Engineer: The target is a SnoaL-like protein from Pseudonocardiaceae: MSDLGSTPLGVAVRDTTRQEIAEWFAQYDALVPTADVERMAELAVFPLNEVTDSADGTGSANQTDRADYLQVMRAQLGSAPADLDMRVTRTPIFLSENIVLVVSDGTMTAAGQTVPMHYADVLIRVAGQWRFQTQIQAGWG

The starting nanobody is: QVQLVESGGGLVQPGRSLRLSCAASGYTLGLVQIAWYRQAPGKQRELVASIFSPIIIDYADSVKGRFTISRDNGKNTVYLQMNSLKPEDTAVYYCNVGSADYWGQGTQVTVSS

The predicted pose of the binder on its target:
């Protein structure tokens, strides 16, 4: 039985690989306010895995195809509050040169309310390019 | 194709509670605005409550403190808990996803003695 919580986080990778992830997220963050959902879809693998849970204590996983992704993202970006301010710190945990878990911690502020946010993404390298493979967030509250 | 189905409406006495549900199908709900609107006979449809994420929530002044919106993405469902109901809450209640592109058929809430 392994000891939880005392293990080093991930493996060492080349400095260039760390820089690729930093630049990838800079590109992704710049795309979100443009609402160019078709370009955002090019940053994901389809079917895209989504992991969430419910208040009944049950986790779930679903796969989303490209067409459904576009439909959801158009609705999501079109409904964002005009005063939304998101501040996120990302911690990459590499499992290899080609697989990274990125844990995000931050806050979301709108309409005078500030709340914490925590989520994670799995990115994989496909044909030389990093892409979302799994998106993970709590689904209840 | 996204479909929304409201349920949980009914006839209740003033001061009682109802819980409305809005079940989505056709995709998994994510970080998207979901809202409850209501429309009483002869009146315009008005926003009651909205939830952009599980944690960013807004209410109309007339329901603040009495109604609670919540979501459970694992069940693809949004809820409206309506407490301390008043006759002026009588309306057809609709849920909406996104910028008004997707609507349910509505559920009737009637508050009467």
């Amino acid at each position: 039985m392994s000891d939880l919580g005392s293990t080093p986080l991930g493996v060492a990778v080349r400095d260039t690989t760390r820089q690729e992830i930093a630049e990838w997220f800079a590109q992704y963050d710049a795309l979100v306010p443009t609402a160019d959902v078709e370009r955002m879809a090019e940053l994901a693998v389809f079917p895209l895995n989504e992991v969430t849970d419910s208040a009944d204590g049950t986790g779930s996983a679903n796969q989303t195809d490209r067409a459904d992704y576009l439909q959801v993202m158009r609705a999501q970006l079109g409904s964002a509050p005009a005063d939304l301010d998101m501040r996120v710190t990302r911690t990459p945990i590499f499992l290899s040169e080609n697989i990274v878990l990125v844990v995000s911690d931050g806050t979301m502020t709108a309409a005078g309310q500030t709340v914490p946010m925590h989520y994670a993404d799995v990115l994989i390298r496909v044909a030389g390019q990093w892409r979302f493979q799994t998106q993970i967030q709590a689904g209840w509250g | 194709q996204v479909q929304l189905v409201e349920s949980g409406g009914g006839l209740v006495q003033p001061g009682r509670s109802l819980r409305l549900s809005c079940a989505a199908s056709g995709y998994t709900l994510g970080l998207v605005q979901i809202a409850w609107y209501r429309q009483a006979p002869g009146k315009q449809r008005e926003l009651v409550a909205s939830i952009f994420s599980p944690i960013i929530i807004d209410y109309a002044d007339s329901v603040k403190g009495r109604f609670t919106i919540s979501r459970d993405n694992g069940k693809n469902t949004v809820y409206l808990q309506m407490n301390s109901l008043k006759p002026e809450d009588t309306a057809v209640y609709y849920c909406n996803v996104g910028s008004a592109d997707y609507w349910g058929q509505g559920t009737q809430v009637t508050v009467s003695s």

How does it sit?

Analyst: All structures and binding changes here are computed predictions, not measurements. Numbering runs sequentially along each chain. In CDR1, Y27 and residues 31–33 meet target V72, A75, Q76 and S79, on a helix and the following loop. In CDR2, F52, I55 and I56 cover a hydrophobic target patch including L84, M108, A110 and V115. Framework V2 and CDR3's Y102 touch target Q71, while framework R71 and N73 pair backbones with target G141 and G139.

Engineer: Is binding better after L31N and Y102S, or not?

Analyst: It's predicted to be worse. The parent sequence, meaning the best so far, rests L31 on target Q76 and Y102 on target Q71. Smaller polar side chains may give up that packing, but the variant cannot be placed reliably.

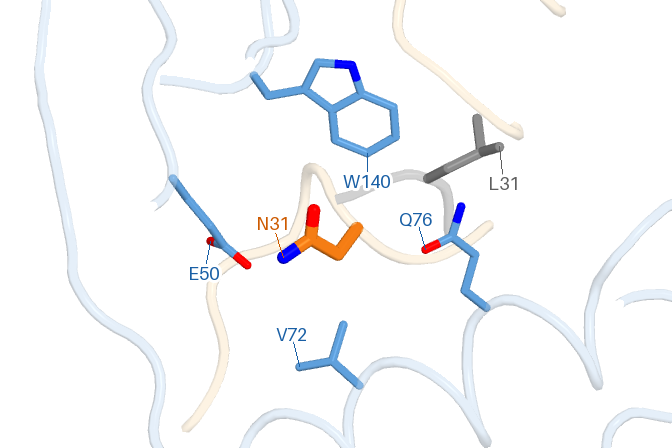
L31N near target V72, Q76 and W140, with the old side chain gray, the new one orange and target residues blue. Only one of the repeated predictions is pictured each time, with dashes for its possible hydrogen bonds; a bond that most other predictions lack is treated as absent in the text.

Engineer: Is binding diminished in the Y27K, L31T variant?

Analyst: Yes, diminished, in the prediction. Binder Y27 and L31 lie against target V72 and Q76. Lysine and threonine may suit that helical surface less well, though their positions are uncertain.

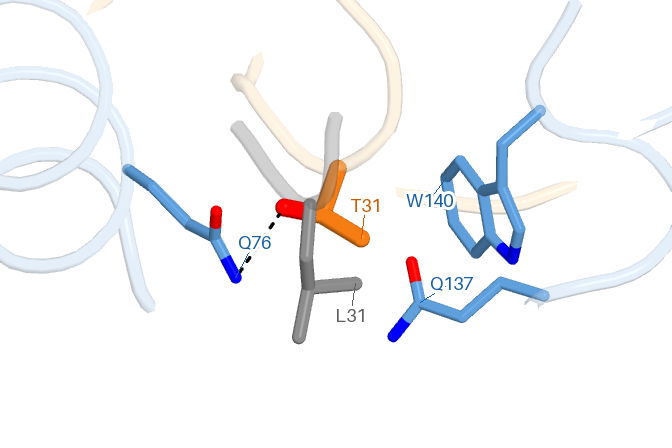
L31T near target Q76, Q137 and W140.

Engineer: Do Y27I and F52V undermine what the parent sequence does well?

Analyst: Yes, they undermine predicted binding, and no dependable pose emerges. Both remove rings, one from target V72 and one from target A80, P81, L84 and M108. Valine is plausibly too short to span that patch.

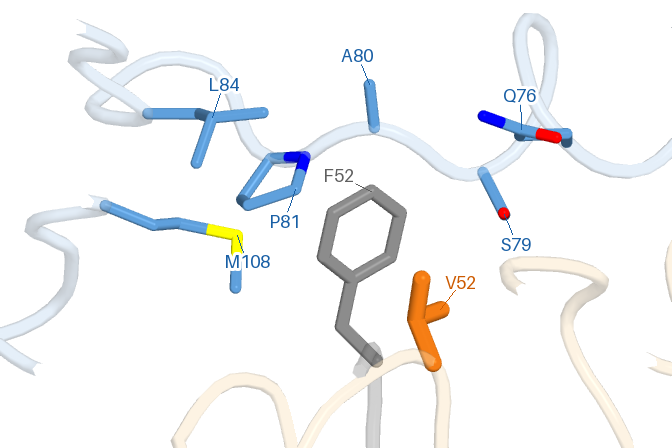
F52V near target A80, P81, L84 and M108.

Engineer: Is binding gained or reduced with Q33K and F52Y?

Analyst: Gained, as modelled, and both carry forward. Y52 keeps the hydrophobic contacts and adds target S79, whose polarity may suit tyrosine. K33 stops packing on that serine but retains the backbone hydrogen bond. Either substitution could be responsible.

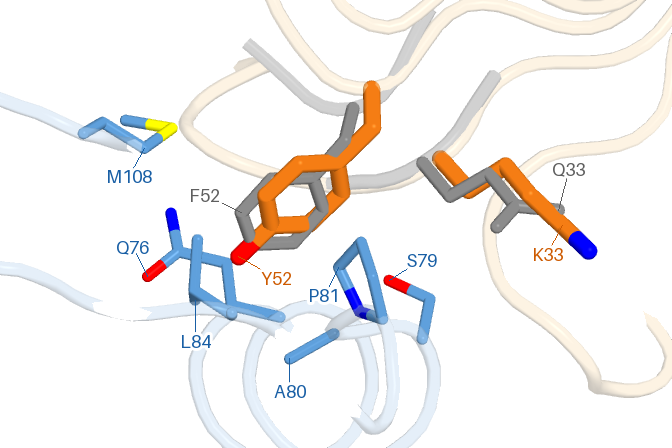
F52Y and Q33K near target S79, P81, L84 and M108.

Engineer: Is binding better after G30R, L31S and V32N?

Analyst: No, it's expected to be worse. In the parent sequence, G30 grazes target Q76, while L31 and V32 cover target A75, Q76 and M108. The variant has no clear placement; lost hydrophobic packing or glycine flexibility could be why.

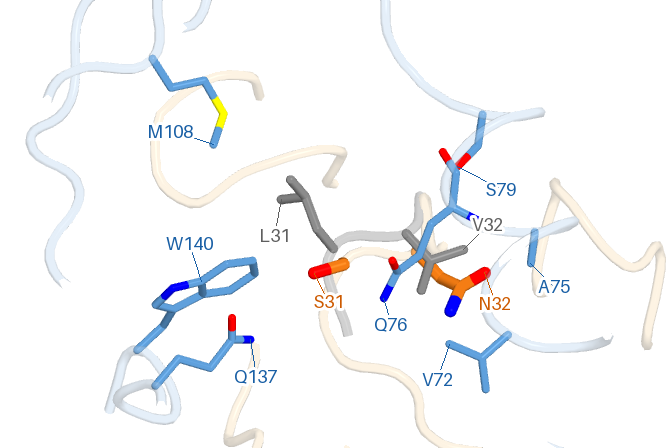
L31S and V32N, laid onto the earlier design's pose, near target A75, Q76 and M108.

Engineer: Is binding diminished with L29F and A100K?

Analyst: No, predicted binding is enhanced, and both are kept. Neither position touches the target consistently before or after, so contacts don't explain the gain.

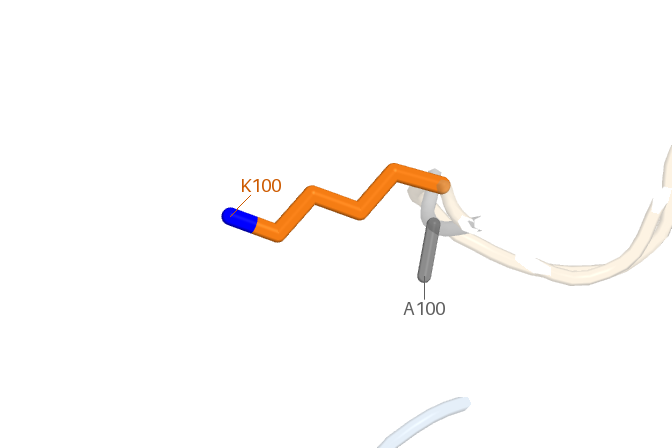
A100K, with no target residue close enough to draw.

Engineer: Do S53G and S99K undermine the parent sequence?

Analyst: No, they build on it with a large predicted gain, and both stay. K99 packs against target S79, which serine only brushed. Position 53 shifts its faint contact from target M108 and V115 to W140. Binder P54 and I55 gain target M108, and I55 takes over target A110 from I56. Glycine may let CDR2 settle differently, but its contribution isn't isolated.

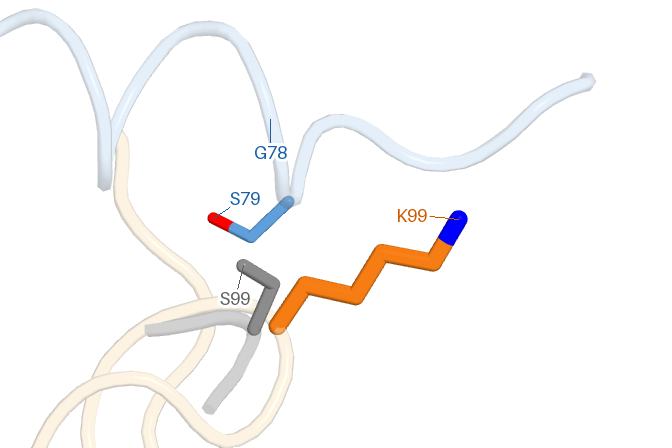
S99K near target G78 and S79.

Engineer: Is binding gained or reduced with G53W and I56S?

Analyst: Greatly reduced, by prediction, with no trustworthy pose. G53 sits by target W140, where tryptophan may crowd the loop. I56 has a backbone hydrogen bond to target Q113, which serine could in principle keep, so crowding seems the likelier cause.

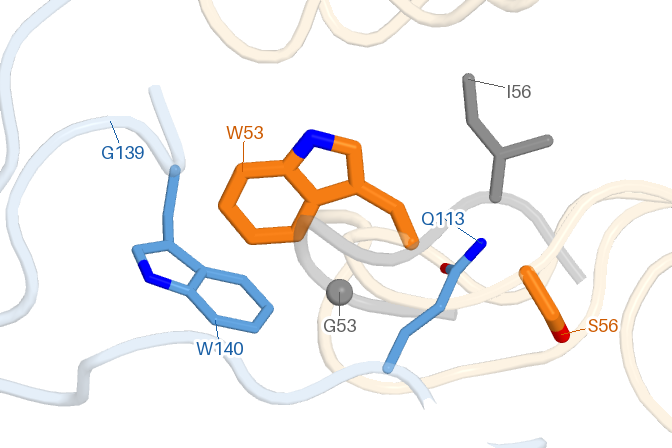
G53W and I56S near target Q113, G139 and W140.

Engineer: Is binding better after I55R and I56F, or not?

Analyst: It's computed to be worse. I55 packs against target M108, A110, Q113 and V115, whereas arginine only skims the last two. F56 covers that patch but loses the backbone bond to target Q113. Binder D72 and K99 also lose packing. A charge at 55 probably suits this largely nonpolar surface poorly.

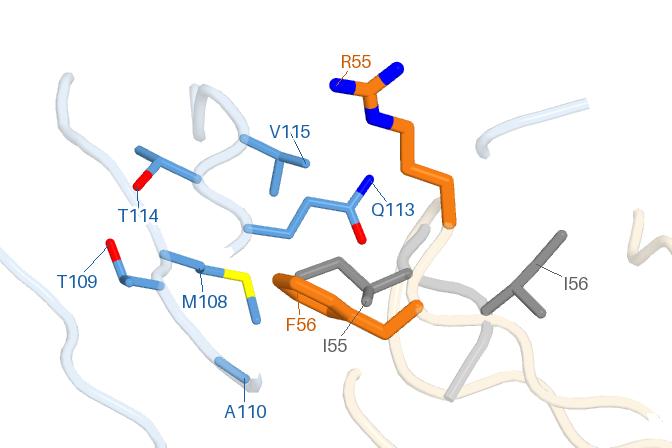
I55R and I56F near target M108, A110, Q113 and V115.

Engineer: Is binding diminished in the Y27S, V32M, Y102F variant?

Analyst: No, it is enhanced in the model, and all three carry forward. M32 trades packing on target A75 and Q76 for W140, a good partner for methionine, and gains a backbone bond to Q76. F102 settles onto target Q71 and A75, which tyrosine by now only grazed. S27 leaves target V72 for light contacts around E50. Binder F29 reaches target E50, and Q1 and V2 gain backbone bonds, although T28 and L31 lose contacts. No single substitution can take the credit.

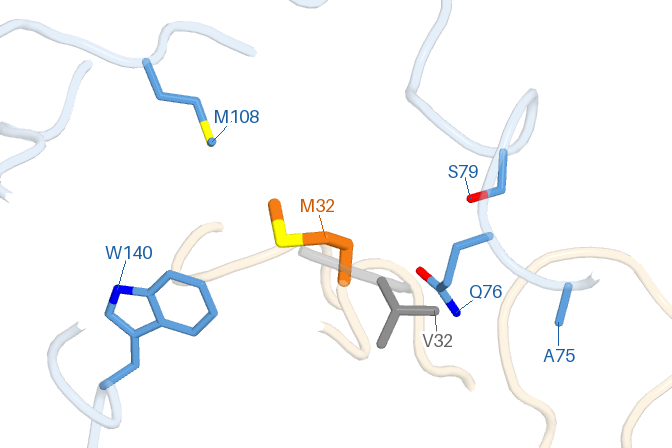
V32M near target A75, Q76 and W140.

Engineer: Do S27N and F102Y undermine the parent sequence?

Analyst: Yes, modelled binding falls. N27 gains packing on target N62 and T64 and a hydrogen bond to T64, while Y102 keeps target A75 but loses Q71. That loss may matter, but the contacts don't clearly explain the decline.

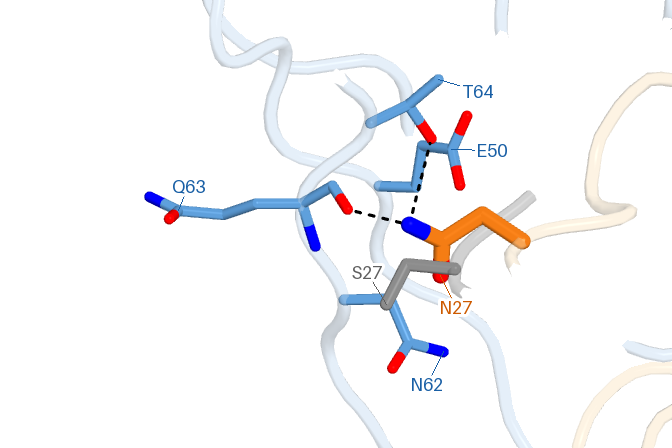
S27N near target E50, N62 and T64.

Engineer: Is binding gained or reduced with P54N and G98Q?

Analyst: Sharply reduced, in the prediction. N54 keeps target W140 and adds V115, and Q98 turns glancing contact into a hydrogen bond to target G78's backbone. However, K99 loses its backbone pairing with target A75, and K75 its packing on target D56. Proline and glycine may maintain loop shapes worth more than the added contacts.

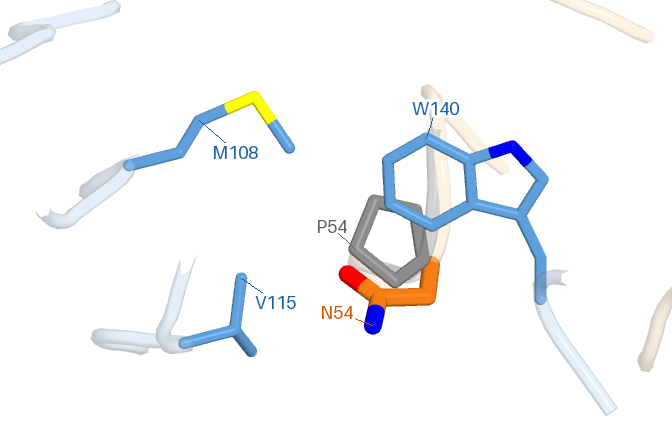
P54N near target M108, V115 and W140.

Engineer: Is binding better after L31M and I56T?

Analyst: Better, yes, as predicted, and both are retained. M31 still lies on target V72, and T56 preserves the backbone bond to target Q113. These unchanged contacts leave the gain unexplained.

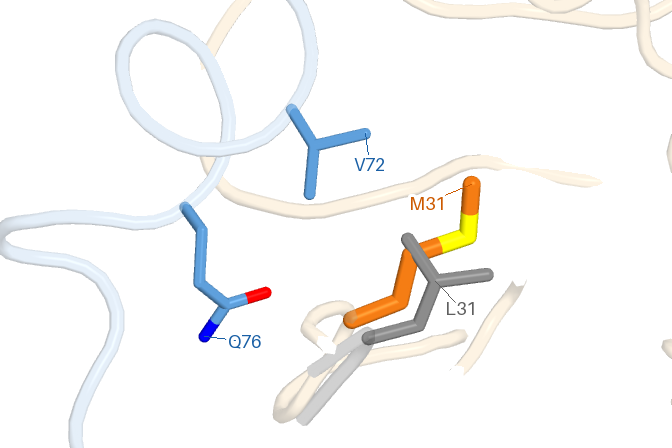
L31M near target V72 and Q76.

Engineer: Is binding diminished with F29G and G30E?

Analyst: Yes, predicted binding is greatly diminished, and the pose is unresolved. F29 now lies across target strand residues E50, T52, Q135, I136 and Q137, with a backbone bond to Q137. Glycine cannot supply that packing, and glutamate may fit poorly where G30 skirts target V72 and Q76.

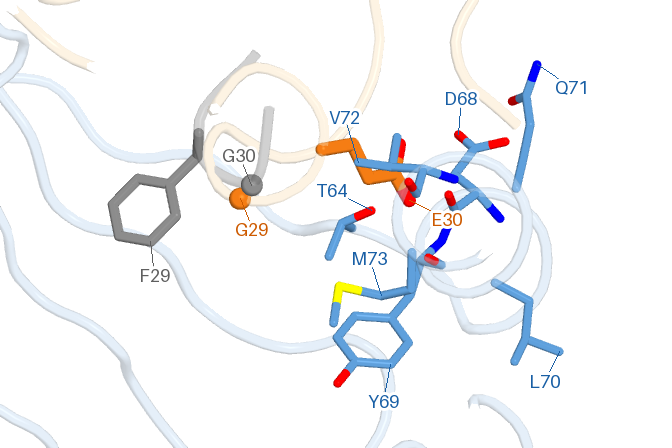
F29G and G30E, laid onto the earlier design's pose, near target D68, Y69 and V72.

Engineer: Do F29V and K100M undermine the parent sequence?

Analyst: Yes, severely, as computed. Neither new residue holds a target contact, and binder Q1, V2 and S27 lose interactions, though M31 gains some. K100 only brushed target R74 and A75, so losing F29's broad ring is the likelier cause.

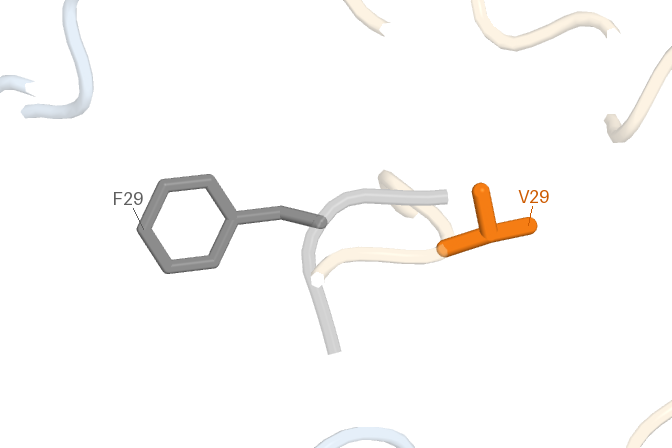
F29V, with the old binder laid onto the new pose and no target residue close enough to draw.

Engineer: Which design is best overall?

Analyst: The variant that added L31M and I56T, predicted to bind far better than the start, with a confidently modelled interface. It also carries Y27S, L29F, V32M, Q33K, F52Y, S53G, S99K, A100K and Y102F.

Its sequence is: QVQLVESGGGLVQPGRSLRLSCAASGSTFGMMKIAWYRQAPGKQRELVASIYGPITIDYADSVKGRFTISRDNGKNTVYLQMNSLKPEDTAVYYCNVGKKDFWGQGTQVTVSS

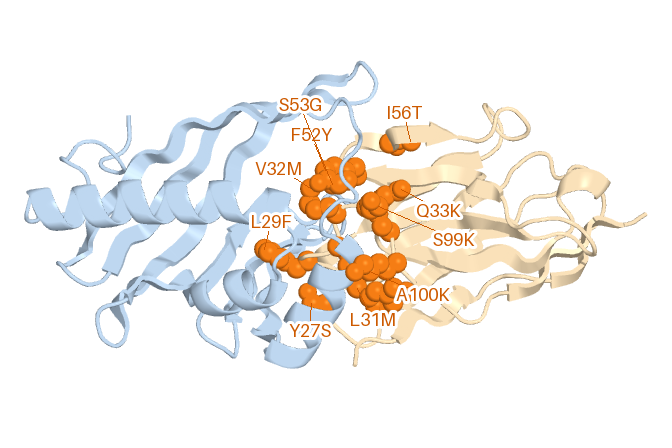
The final complex, with the target pale blue, the binder pale orange and side chains that differ from the start as orange spheres.

Engineer: What does this target want from a binder?

Analyst: The predictions favor aromatic rings at binder 29 against the target's strands, at 52 on target P81, L84 and M108, and at 102, preferably phenylalanine, on the helix. They favor nonpolar side chains at 31, 32 and 55, facing target V72, W140 and the M108 patch respectively. Lysines at 33 and 99 suit the region around target S79, small serine at 27 hydrogen-bonds to target E50, and framework residues 71–75 supply backbone pairing and a salt bridge to target D56.

They disfavor shrinking 29 or 52, making 31 or 55 polar, and replacing G30, G53, P54 or G98 with bulkier residues. Since the substitutions come in groups, each preference is an inference, but extra contacts seem a poor trade when they cost existing backbone hydrogen bonds.